# Side-chain swaps in a minibinder against a DUF2089 protein

A lone phenylalanine is the only aromatic residue in the binding site on this DUF2089 domain-containing protein from Lactobacillales. It lies on a mostly helical surface, among aliphatic, polar and charged side chains. All structures and binding effects described here come from computation rather than measurement.

Target sequence, possibly one domain of the protein: MDWFVNLEREDQEFVKQLVIASGSLKQLAKIYQVSYPTVRMRLNTIIQKINFIEDNGANTFETKVMKLVIDEKLSLEVAKQIITDFREEQHE

Starting binder, 91 residues: DDDKVEEYLKEIFKLKEELYALVDKKVDSKKLIEKAERLLNLLNDFVEYVKGDGENDEFNRKFAIAMYIIFAKKVREIFELAKEDEEEDEQ

Predicted complex (target, then binder):
Amino acid sequence: MDWFVNLEREDQEFVKQLVIASGSLKQLAKIYQVSYPTVRMRLNTIIQKINFIEDNGANTFETKVMKLVIDEKLSLEVAKQIITDFREEQHE
Amino acid sequence: DDDKVEEYLKEIFKLKEELYALVDKKVDSKKLIEKAERLLNLLNDFVEYVKGDGENDEFNRKFAIAMYIIFAKKVREIFELAKEDEEEDEQ
Repeated sequence: MDWFVNLEREDQEFVKQLVIASGSLKQLAKIYQVSYPTVRMRLNTIIQKINFIEDNGANTFETKVMKLVIDEKLSLEVAKQIITDFREEQHE
Repeated sequence: DDDKVEEYLKEIFKLKEELYALVDKKVDSKKLIEKAERLLNLLNDFVEYVKGDGENDEFNRKFAIAMYIIFAKKVREIFELAKEDEEEDEQ
């Protein structure tokens, strides 16, 4: 299962605990000793990670380049050029 | 549509800076939570925009999701700090 294997171990454990809790975010908030909004936000983040993995696999180079744009260390235009050039070398 | 993406980036970075400033000043937990929720909503809007607009390329879609993942982690940390402050104040 490509999306699950590519999740970080902490996220894999969270998904397991959610299944054990029968989908109860309230119960997870108690188990993890955090607020309900925090548990809901963590679930939403994992959902977005799954979407990301299903869209492009676990390409860590592209993620690192995007992080540079997010940290305002690189322009979006340059980042797109870097990723385009990398894919051409990798046939991706 | 890259112009729209740049507008989202500008607003997201602005909200991030405002949020970090509130954290530094140790302001009221309710204001901190409100600002953090606005940032999350804007991030969700950005993701939905790039998904719903078939004109956006694959990079913009992946970038919006990556941005959400990174900032949502920070917002989660802020929510837990704000909850701890509220519980101590009420007790």

The binder makes most of its contacts through helix 3, which covers target Phe52 and a hydrophobic patch formed by target Met66, Val69, Ile70 and Leu76. Each round applies swaps to the baseline, the best design so far, and compares the two. Swaps always refer to binder positions.

## Round 1: F63R + I69E + E80Q

F63R + I69E + E80Q versus the baseline: the predicted advantage goes to the baseline. In helix 3, Phe63 covers the target's hydrophobic patch and Ile69 lies against target Gln48, Lys49 and Phe52, while Glu80 has no lasting contact. The variant cannot be placed reliably, plausibly because burying charges on these surfaces is costly.

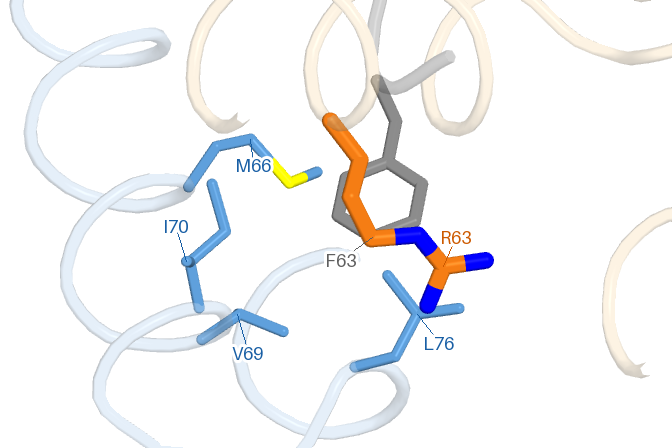
F63R beside target Met66, Val69, Ile70 and Leu76, with the old side chain gray, the new one orange and target residues blue. Each close-up shows one of several predicted models, with close polar atoms joined by dashes; the discussion ignores those that don't recur across predictions.

## Round 2: F59Y + F63I + R76Q

For F59Y + F63I + R76Q, the short version is likely no change in predicted binding. Tyr59, early in helix 3, gives up target Leu76 but hydrogen-bonds to target Thr84 and Arg87. Ile63 keeps the whole hydrophobic patch, suggesting that a ring is unnecessary there. Gln76 retains target Met41 and removes a positive charge near target Arg42.

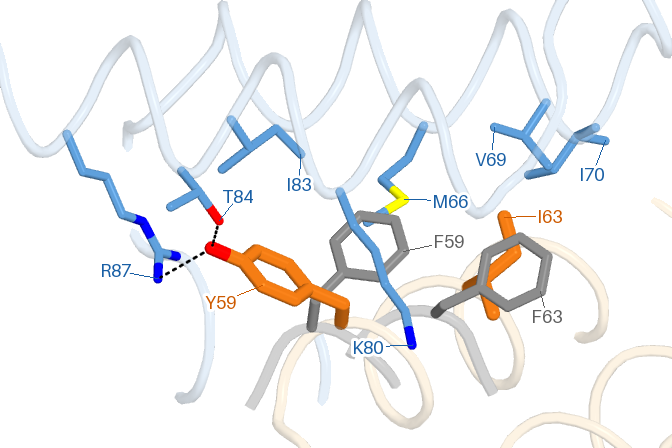
F59Y + F63I with target Met66, Val69, Ile70, Lys80, Ile83, Thr84 and Arg87.

## Round 3: F13L + L40E + K62E + F71Y

The F13L + L40E + K62E + F71Y variant is predicted to bind about as well as the baseline. Lys62 pairs with target Glu62 but sits near target Arg87. A glutamate reverses both relationships, perhaps an even trade. Leu13 in helix 1 loses target Ile70, while Glu40 in helix 2 keeps target Met41 and Tyr71 keeps target Ile70.

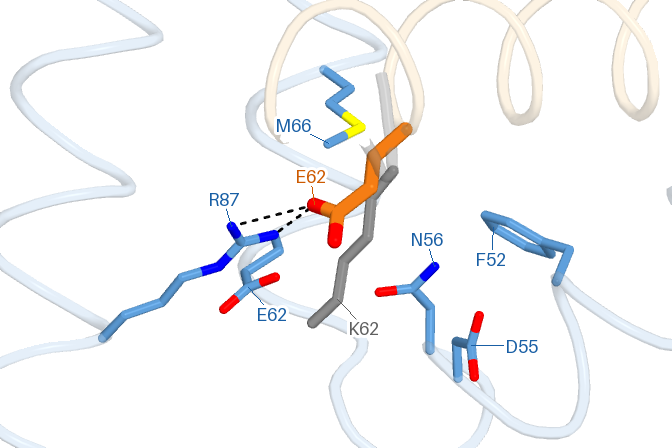
K62E with target Asp55, Glu62, Met66 and Arg87.

## Round 4: D2E + K16R + F63W + M67Y

With D2E + K16R + F63W + M67Y, the interface is predicted to bind worse, and its geometry becomes uncertain. The helix 1 swaps preserve the charges that pair with target Lys80 and Glu72. The likelier difficulty is bulk, since Trp63 and Tyr67 both enlarge side chains that meet target Ile70.

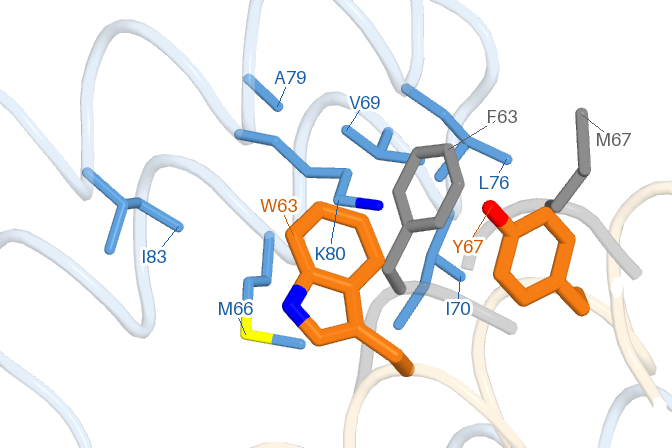
F63W + M67Y with target Met66, Val69, Ile70 and Leu76.

## Round 5: L40R + N60D

L40R + N60D against the baseline: the prediction favors the baseline. Leu40 rests on target Met41, and Asn60 hydrogen-bonds to target Lys80. Aspartate might be expected to suit that lysine, and position 40 has already accepted a glutamate, yet no dependable complex emerges. The contacts do not single out a cause.

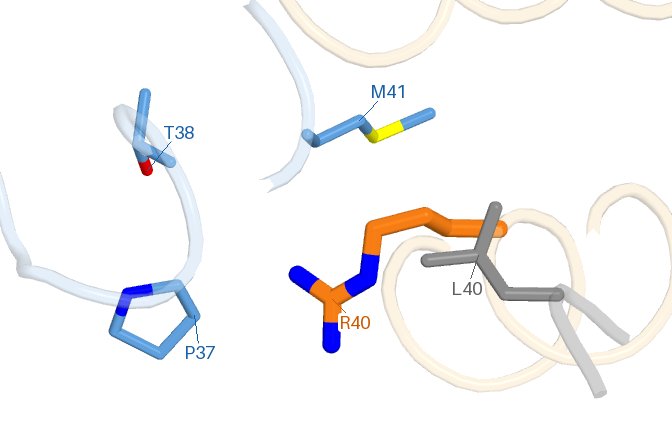
L40R with target Pro37, Thr38 and Met41.

## Round 6: V47T + F63M + R76A + F79L

In brief, V47T + F63M + R76A + F79L is expected to leave binding unchanged. Met63 reaches only Val69 and Leu76 of the target patch. Ala76 releases target Met41 and Arg42, Leu79 only grazes that methionine, and Thr47 in helix 2 loses a faint contact with target Gln48. These losses may be minor, or offset by relief of repulsion from target Arg42.

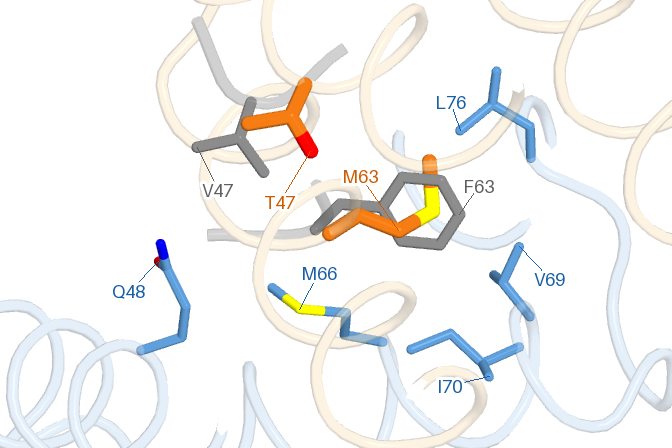
F63M + V47T with target Gln48, Met66, Val69, Ile70 and Leu76.

## Round 7: V75A + R76I

The V75A + R76I variant is expected to bind the target about equally well. Ala75 drops a marginal contact with target Met41, while Ile76 lies against target Met41 and Arg42 without arginine's charge. Glutamine, alanine and isoleucine have now all appeared at position 76 in ties, suggesting that it asks little of its side chain.

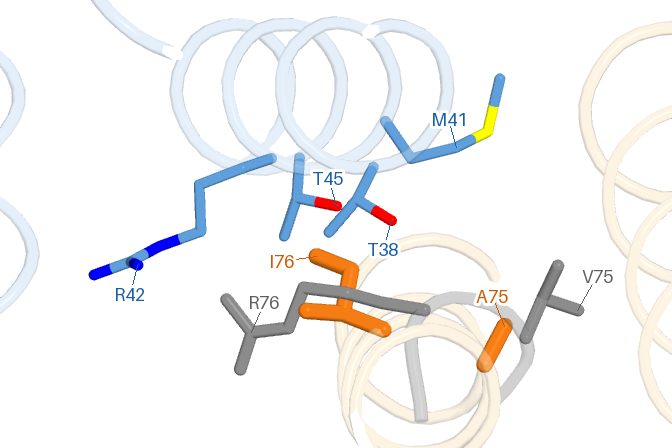
R76I + V75A with target Thr38, Met41, Arg42 and Thr45.

## Round 8: N60Y + I65R + Y68R + E80I

For N60Y + I65R + Y68R + E80I, modelled binding is weaker, with no trustworthy arrangement of the chains. In the baseline, Asn60 bonds to target Lys80, Ile65 meets target Gln48 and Phe52, and Tyr68 spans target Asn44, Thr45 and Gln48. Position 80 makes no sustained contact. Losing the broad tyrosine ring could matter, but the swaps cannot be separated.

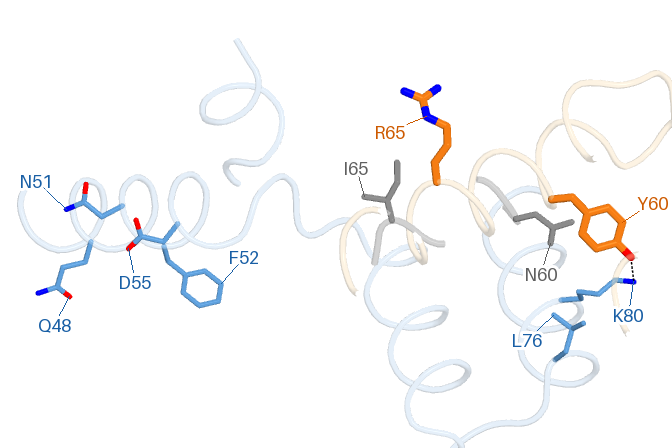
N60Y + I65R with target Gln48, Phe52, Asp55, Leu76 and Lys80.

## Round 9: V5S + R61E + Y68W + F71H

Between V5S + R61E + Y68W + F71H and the baseline, the computed advantage lies with the baseline. The variant's placement is unresolved. Val5 only brushes target Leu76, and Arg61 has no regular partner. Suspicion therefore falls on the larger ring at position 68 and on polar His71 replacing a phenylalanine against target Ile70.

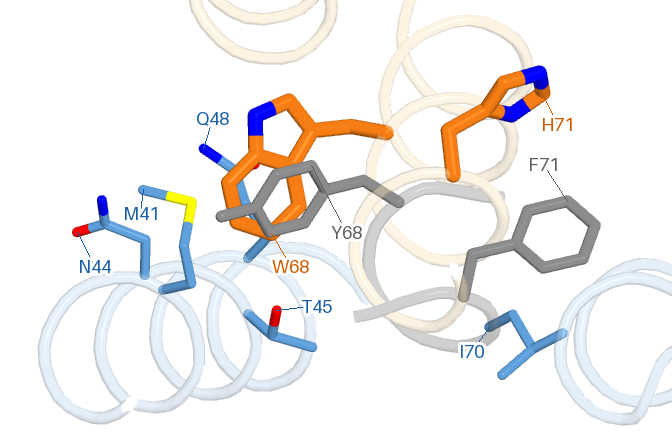
Y68W + F71H with target Asn44, Thr45, Gln48 and Ile70.

## Round 10: E58D + F59W + I69N + E80F

The short version for E58D + F59W + I69N + E80F is worse predicted binding, again without a reliable complex. Loop residue Glu58 has only faint contacts and Glu80 none that persist. Tryptophan may crowd the space Phe59 fills among target Met66, Leu76, Lys80 and Ile83, while Asn69 removes hydrophobic cover from target Phe52.

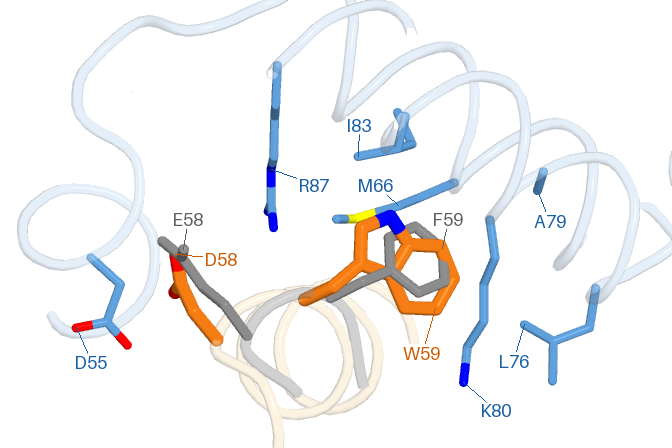
F59W + E58D with target Met66, Leu76, Lys80, Ile83 and Arg87.

## Round 11: I65L + E80N

The I65L + E80N variant is modelled as binding about as well as the baseline. Leu65 keeps isoleucine's contacts with target Gln48 and Phe52 and adds target Asn51, offering much the same nonpolar chemistry. Asn80, like the glutamate it replaces, does not engage the target consistently.

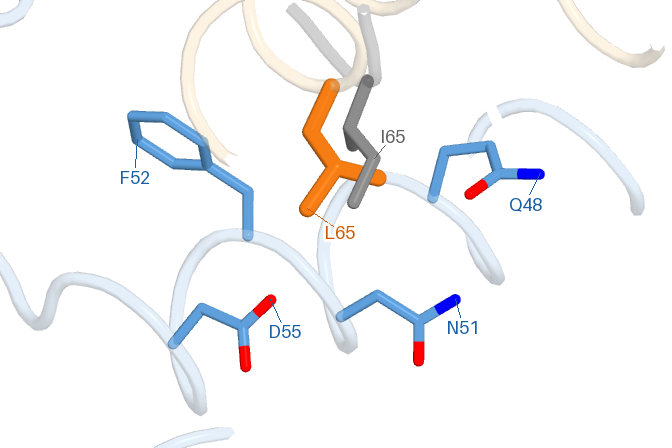
I65L with target Gln48, Asn51, Phe52 and Asp55.

## Round 12: E6Q + I65R

With E6Q + I65R, the interface is predicted to bind better, and this variant becomes the baseline. Arg65 preserves contact with target Phe52, reaches target Asn51, hydrogen-bonds to target Gln48 and forms a salt bridge with target Asp55. Its long stem and charged tip appear suited to this mixed surface. Gln6 in helix 1 only skims target Leu76 and Glu77, so arginine is the likelier contributor. Its presence in round 8 shows how a combined loss can conceal a compatible swap.

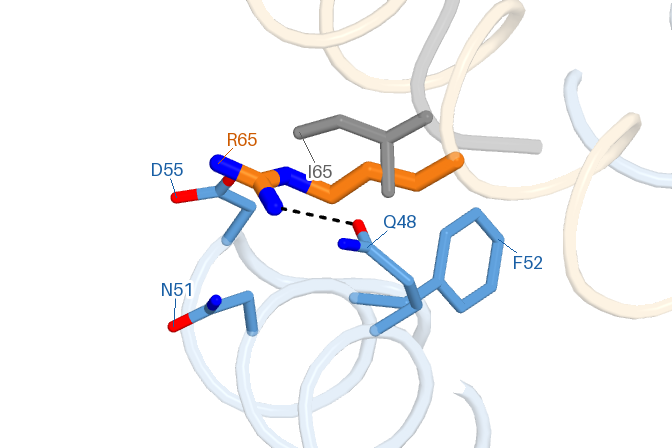
I65R with target Gln48, Asn51, Phe52 and Asp55.

## Round 13: L9I + F79Q

L9I + F79Q versus the baseline: the baseline has the predicted advantage. Ile9 in helix 1 still meets target Leu76, but Gln79 largely abandons the ring's contacts with target Thr38 and Met41. The Arg65 hydrogen bond to target Gln48 and an Arg76 salt bridge to target Glu10 also disappear. Since leucine was tolerated in round 6, position 79 may need hydrophobicity more than a ring.

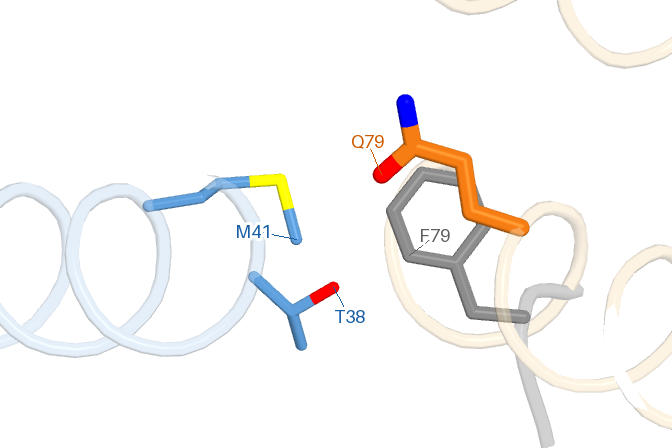
F79Q with target Thr38 and Met41.

## Round 14: E55Q + F63L

Put briefly, E55Q + F63L likely makes no difference to computed binding. Loop position 55 has no stable target contact in either form. Leu63 loses target Leu76 but keeps target Met66, Val69 and Ile70, and binder Val5 now meets that leucine. The patch again appears to accept an aliphatic side chain.

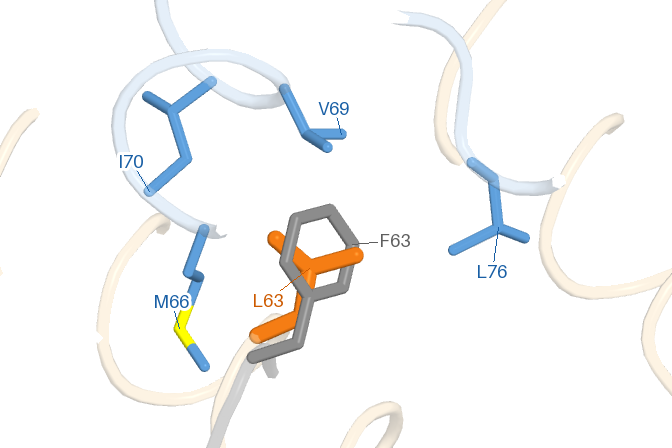
F63L with target Met66, Val69, Ile70 and Leu76.

## Round 15: V5F + F13V + V47T + Y68H

The V5F + F13V + V47T + Y68H variant is expected to bind far worse, and its position on the target is uncertain. Phe5 adds bulk near target Leu76, while Val13 shortens a side chain that reaches target Ile70 and Glu72. Thr47, beside target Gln48, was tolerated earlier. His68 makes this another losing variant without Tyr68, which implicates the tyrosine without isolating it.

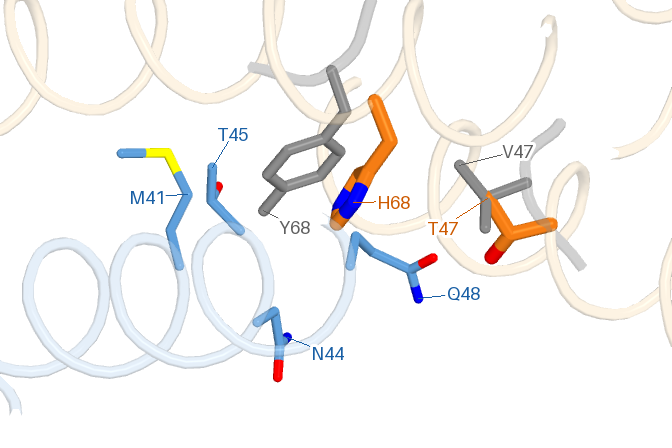
Y68H + V47T with target Met41, Asn44, Thr45 and Gln48.

## Round 16: Q6H + F59L + R65N

For Q6H + F59L + R65N, computed binding is no different. His6 loses already faint contacts, and Leu59 keeps target Lys80 and Ile83 but releases target Met66 and Leu76. Asn65 gives up arginine's hydrogen bond and salt bridge. The contacts do not explain the tie, which cautions against crediting round 12 to Arg65 alone.

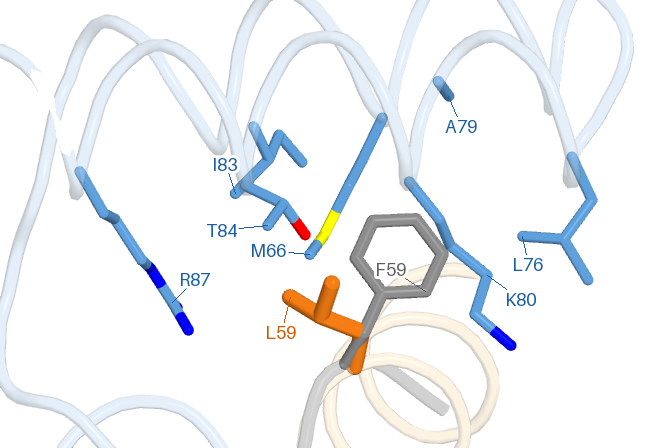
F59L with target Met66, Leu76, Lys80 and Ile83.

## Round 17: R38E + N60F + K62P + K83D

R38E + N60F + K62P + K83D against the baseline: a large predicted advantage to the variant, which becomes the new baseline. Phe60 trades a hydrogen bond to target Lys80 for nonpolar contact with that lysine and target Leu76. Pro62 leaves target Asp55, settles against target Phe52 and Met66, and removes a positive charge near target Arg87. Proline is often tolerated this early in a helix.

At the far end of helix 3, Lys83 hardly reaches the target, whereas Asp83 contacts target Val34 and hydrogen-bonds to target Ser35, including its backbone, and Thr38. Position 38 in helix 2 makes no lasting contact either way. The gain plausibly combines better packing with a new polar anchor, in unknown proportions.

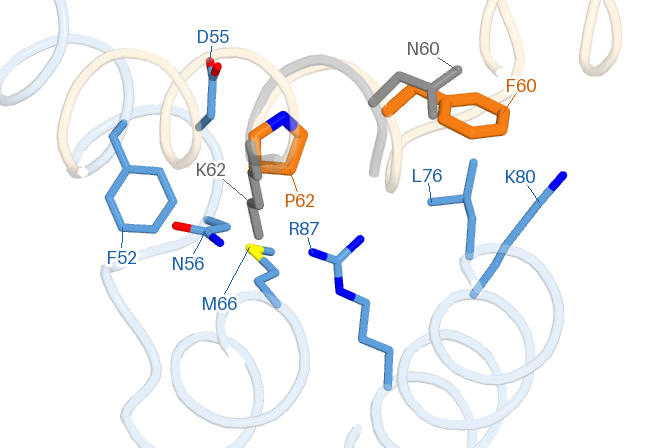
K62P + N60F with target Phe52, Asp55, Met66, Leu76, Lys80 and Arg87.

## Round 18: F59Y + I69F + F79Y + E80I

In short, F59Y + I69F + F79Y + E80I is predicted to bind much worse. Tyr59 keeps target Lys80 but loses target Leu76, Ala79 and Ile83. Phe69 and Tyr79 retain their predecessors' partners, and position 80 still only grazes target Thr38. Elsewhere, Pro62 loses target Met66, Tyr68 loses target Thr45, and Arg76 loses its bridge to target Glu10. Added bulk may unseat the helix. Tyr59 was tolerated in round 2, so any harm from it would depend on its surroundings.

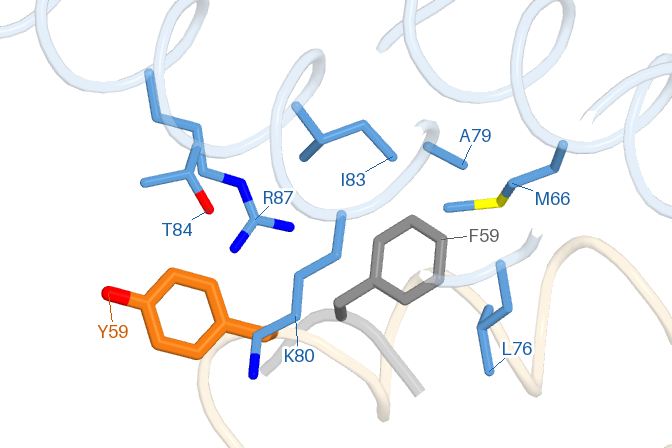
F59Y with target Leu76, Ala79, Lys80 and Ile83.

## Round 19: E58D + F59V + A66L

The E58D + F59V + A66L variant is predicted to bind the target better and is carried forward. Asp58 turns a glancing contact with target Arg87 into a salt bridge and a backbone hydrogen bond. Val59 gives up target Leu76 and Ala79 but keeps target Lys80 and Ile83. Leu66 lies against target Phe52, Met66 and Ile70, which alanine scarcely reached. It plausibly fills a hydrophobic gap, although no swap is tested alone.

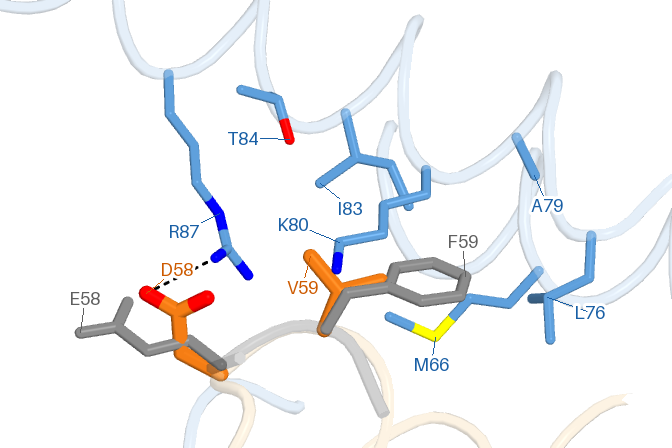
F59V + E58D with target Leu76, Ala79, Lys80, Ile83 and Arg87.

## The resulting design

The best design overall carries E6Q + R38E + E58D + F59V + N60F + K62P + I65R + A66L + K83D. Its interface is modelled with confidence, and it is predicted to bind far better than the starting binder.

Final sequence: DDDKVQEYLKEIFKLKEELYALVDKKVDSKKLIEKAEELLNLLNDFVEYVKGDGENDDVFRPFARLMYIIFAKKVREIFELADEDEEEDEQ

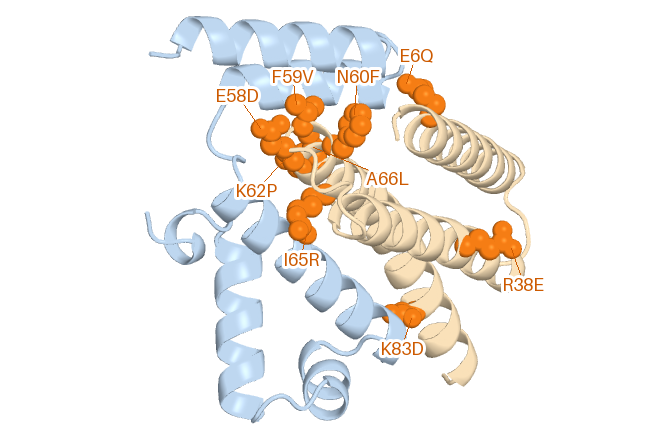
The final complex, with the target pale blue, the binder pale orange and side chains that differ from the start as orange spheres.

## What this target wants from a binder

The predictions favor a helix with a continuous nonpolar face. Binder Phe60, Pro62, Phe63, Leu66 and Ile69 together cover target Phe52 and the hydrophobic patch, supported by Met67, Ile70 and Phe71. Position 63 accepts phenylalanine, isoleucine, leucine or methionine, and position 59 can be as small as valine. Tyr68 and Ile69 are worth retaining, because every variant replacing either loses, though always alongside other swaps. Position 79 appears to prefer a hydrophobic side chain against target Met41.

Around this face, the favored designs match charges and hydrogen bonds to specific partners: Asp58 to target Arg87, Asp83 to target Ser35 and Thr38, and, less decisively, Arg65 to target Gln48 and Asp55. Position 76 seems permissive.

The models argue against arginine at position 63, polar residues at 69, tryptophan at 59, 63 or 68, and enlarging several already engaged side chains at once. Extra bulk seems most useful where a small residue leaves a gap, as at position 66.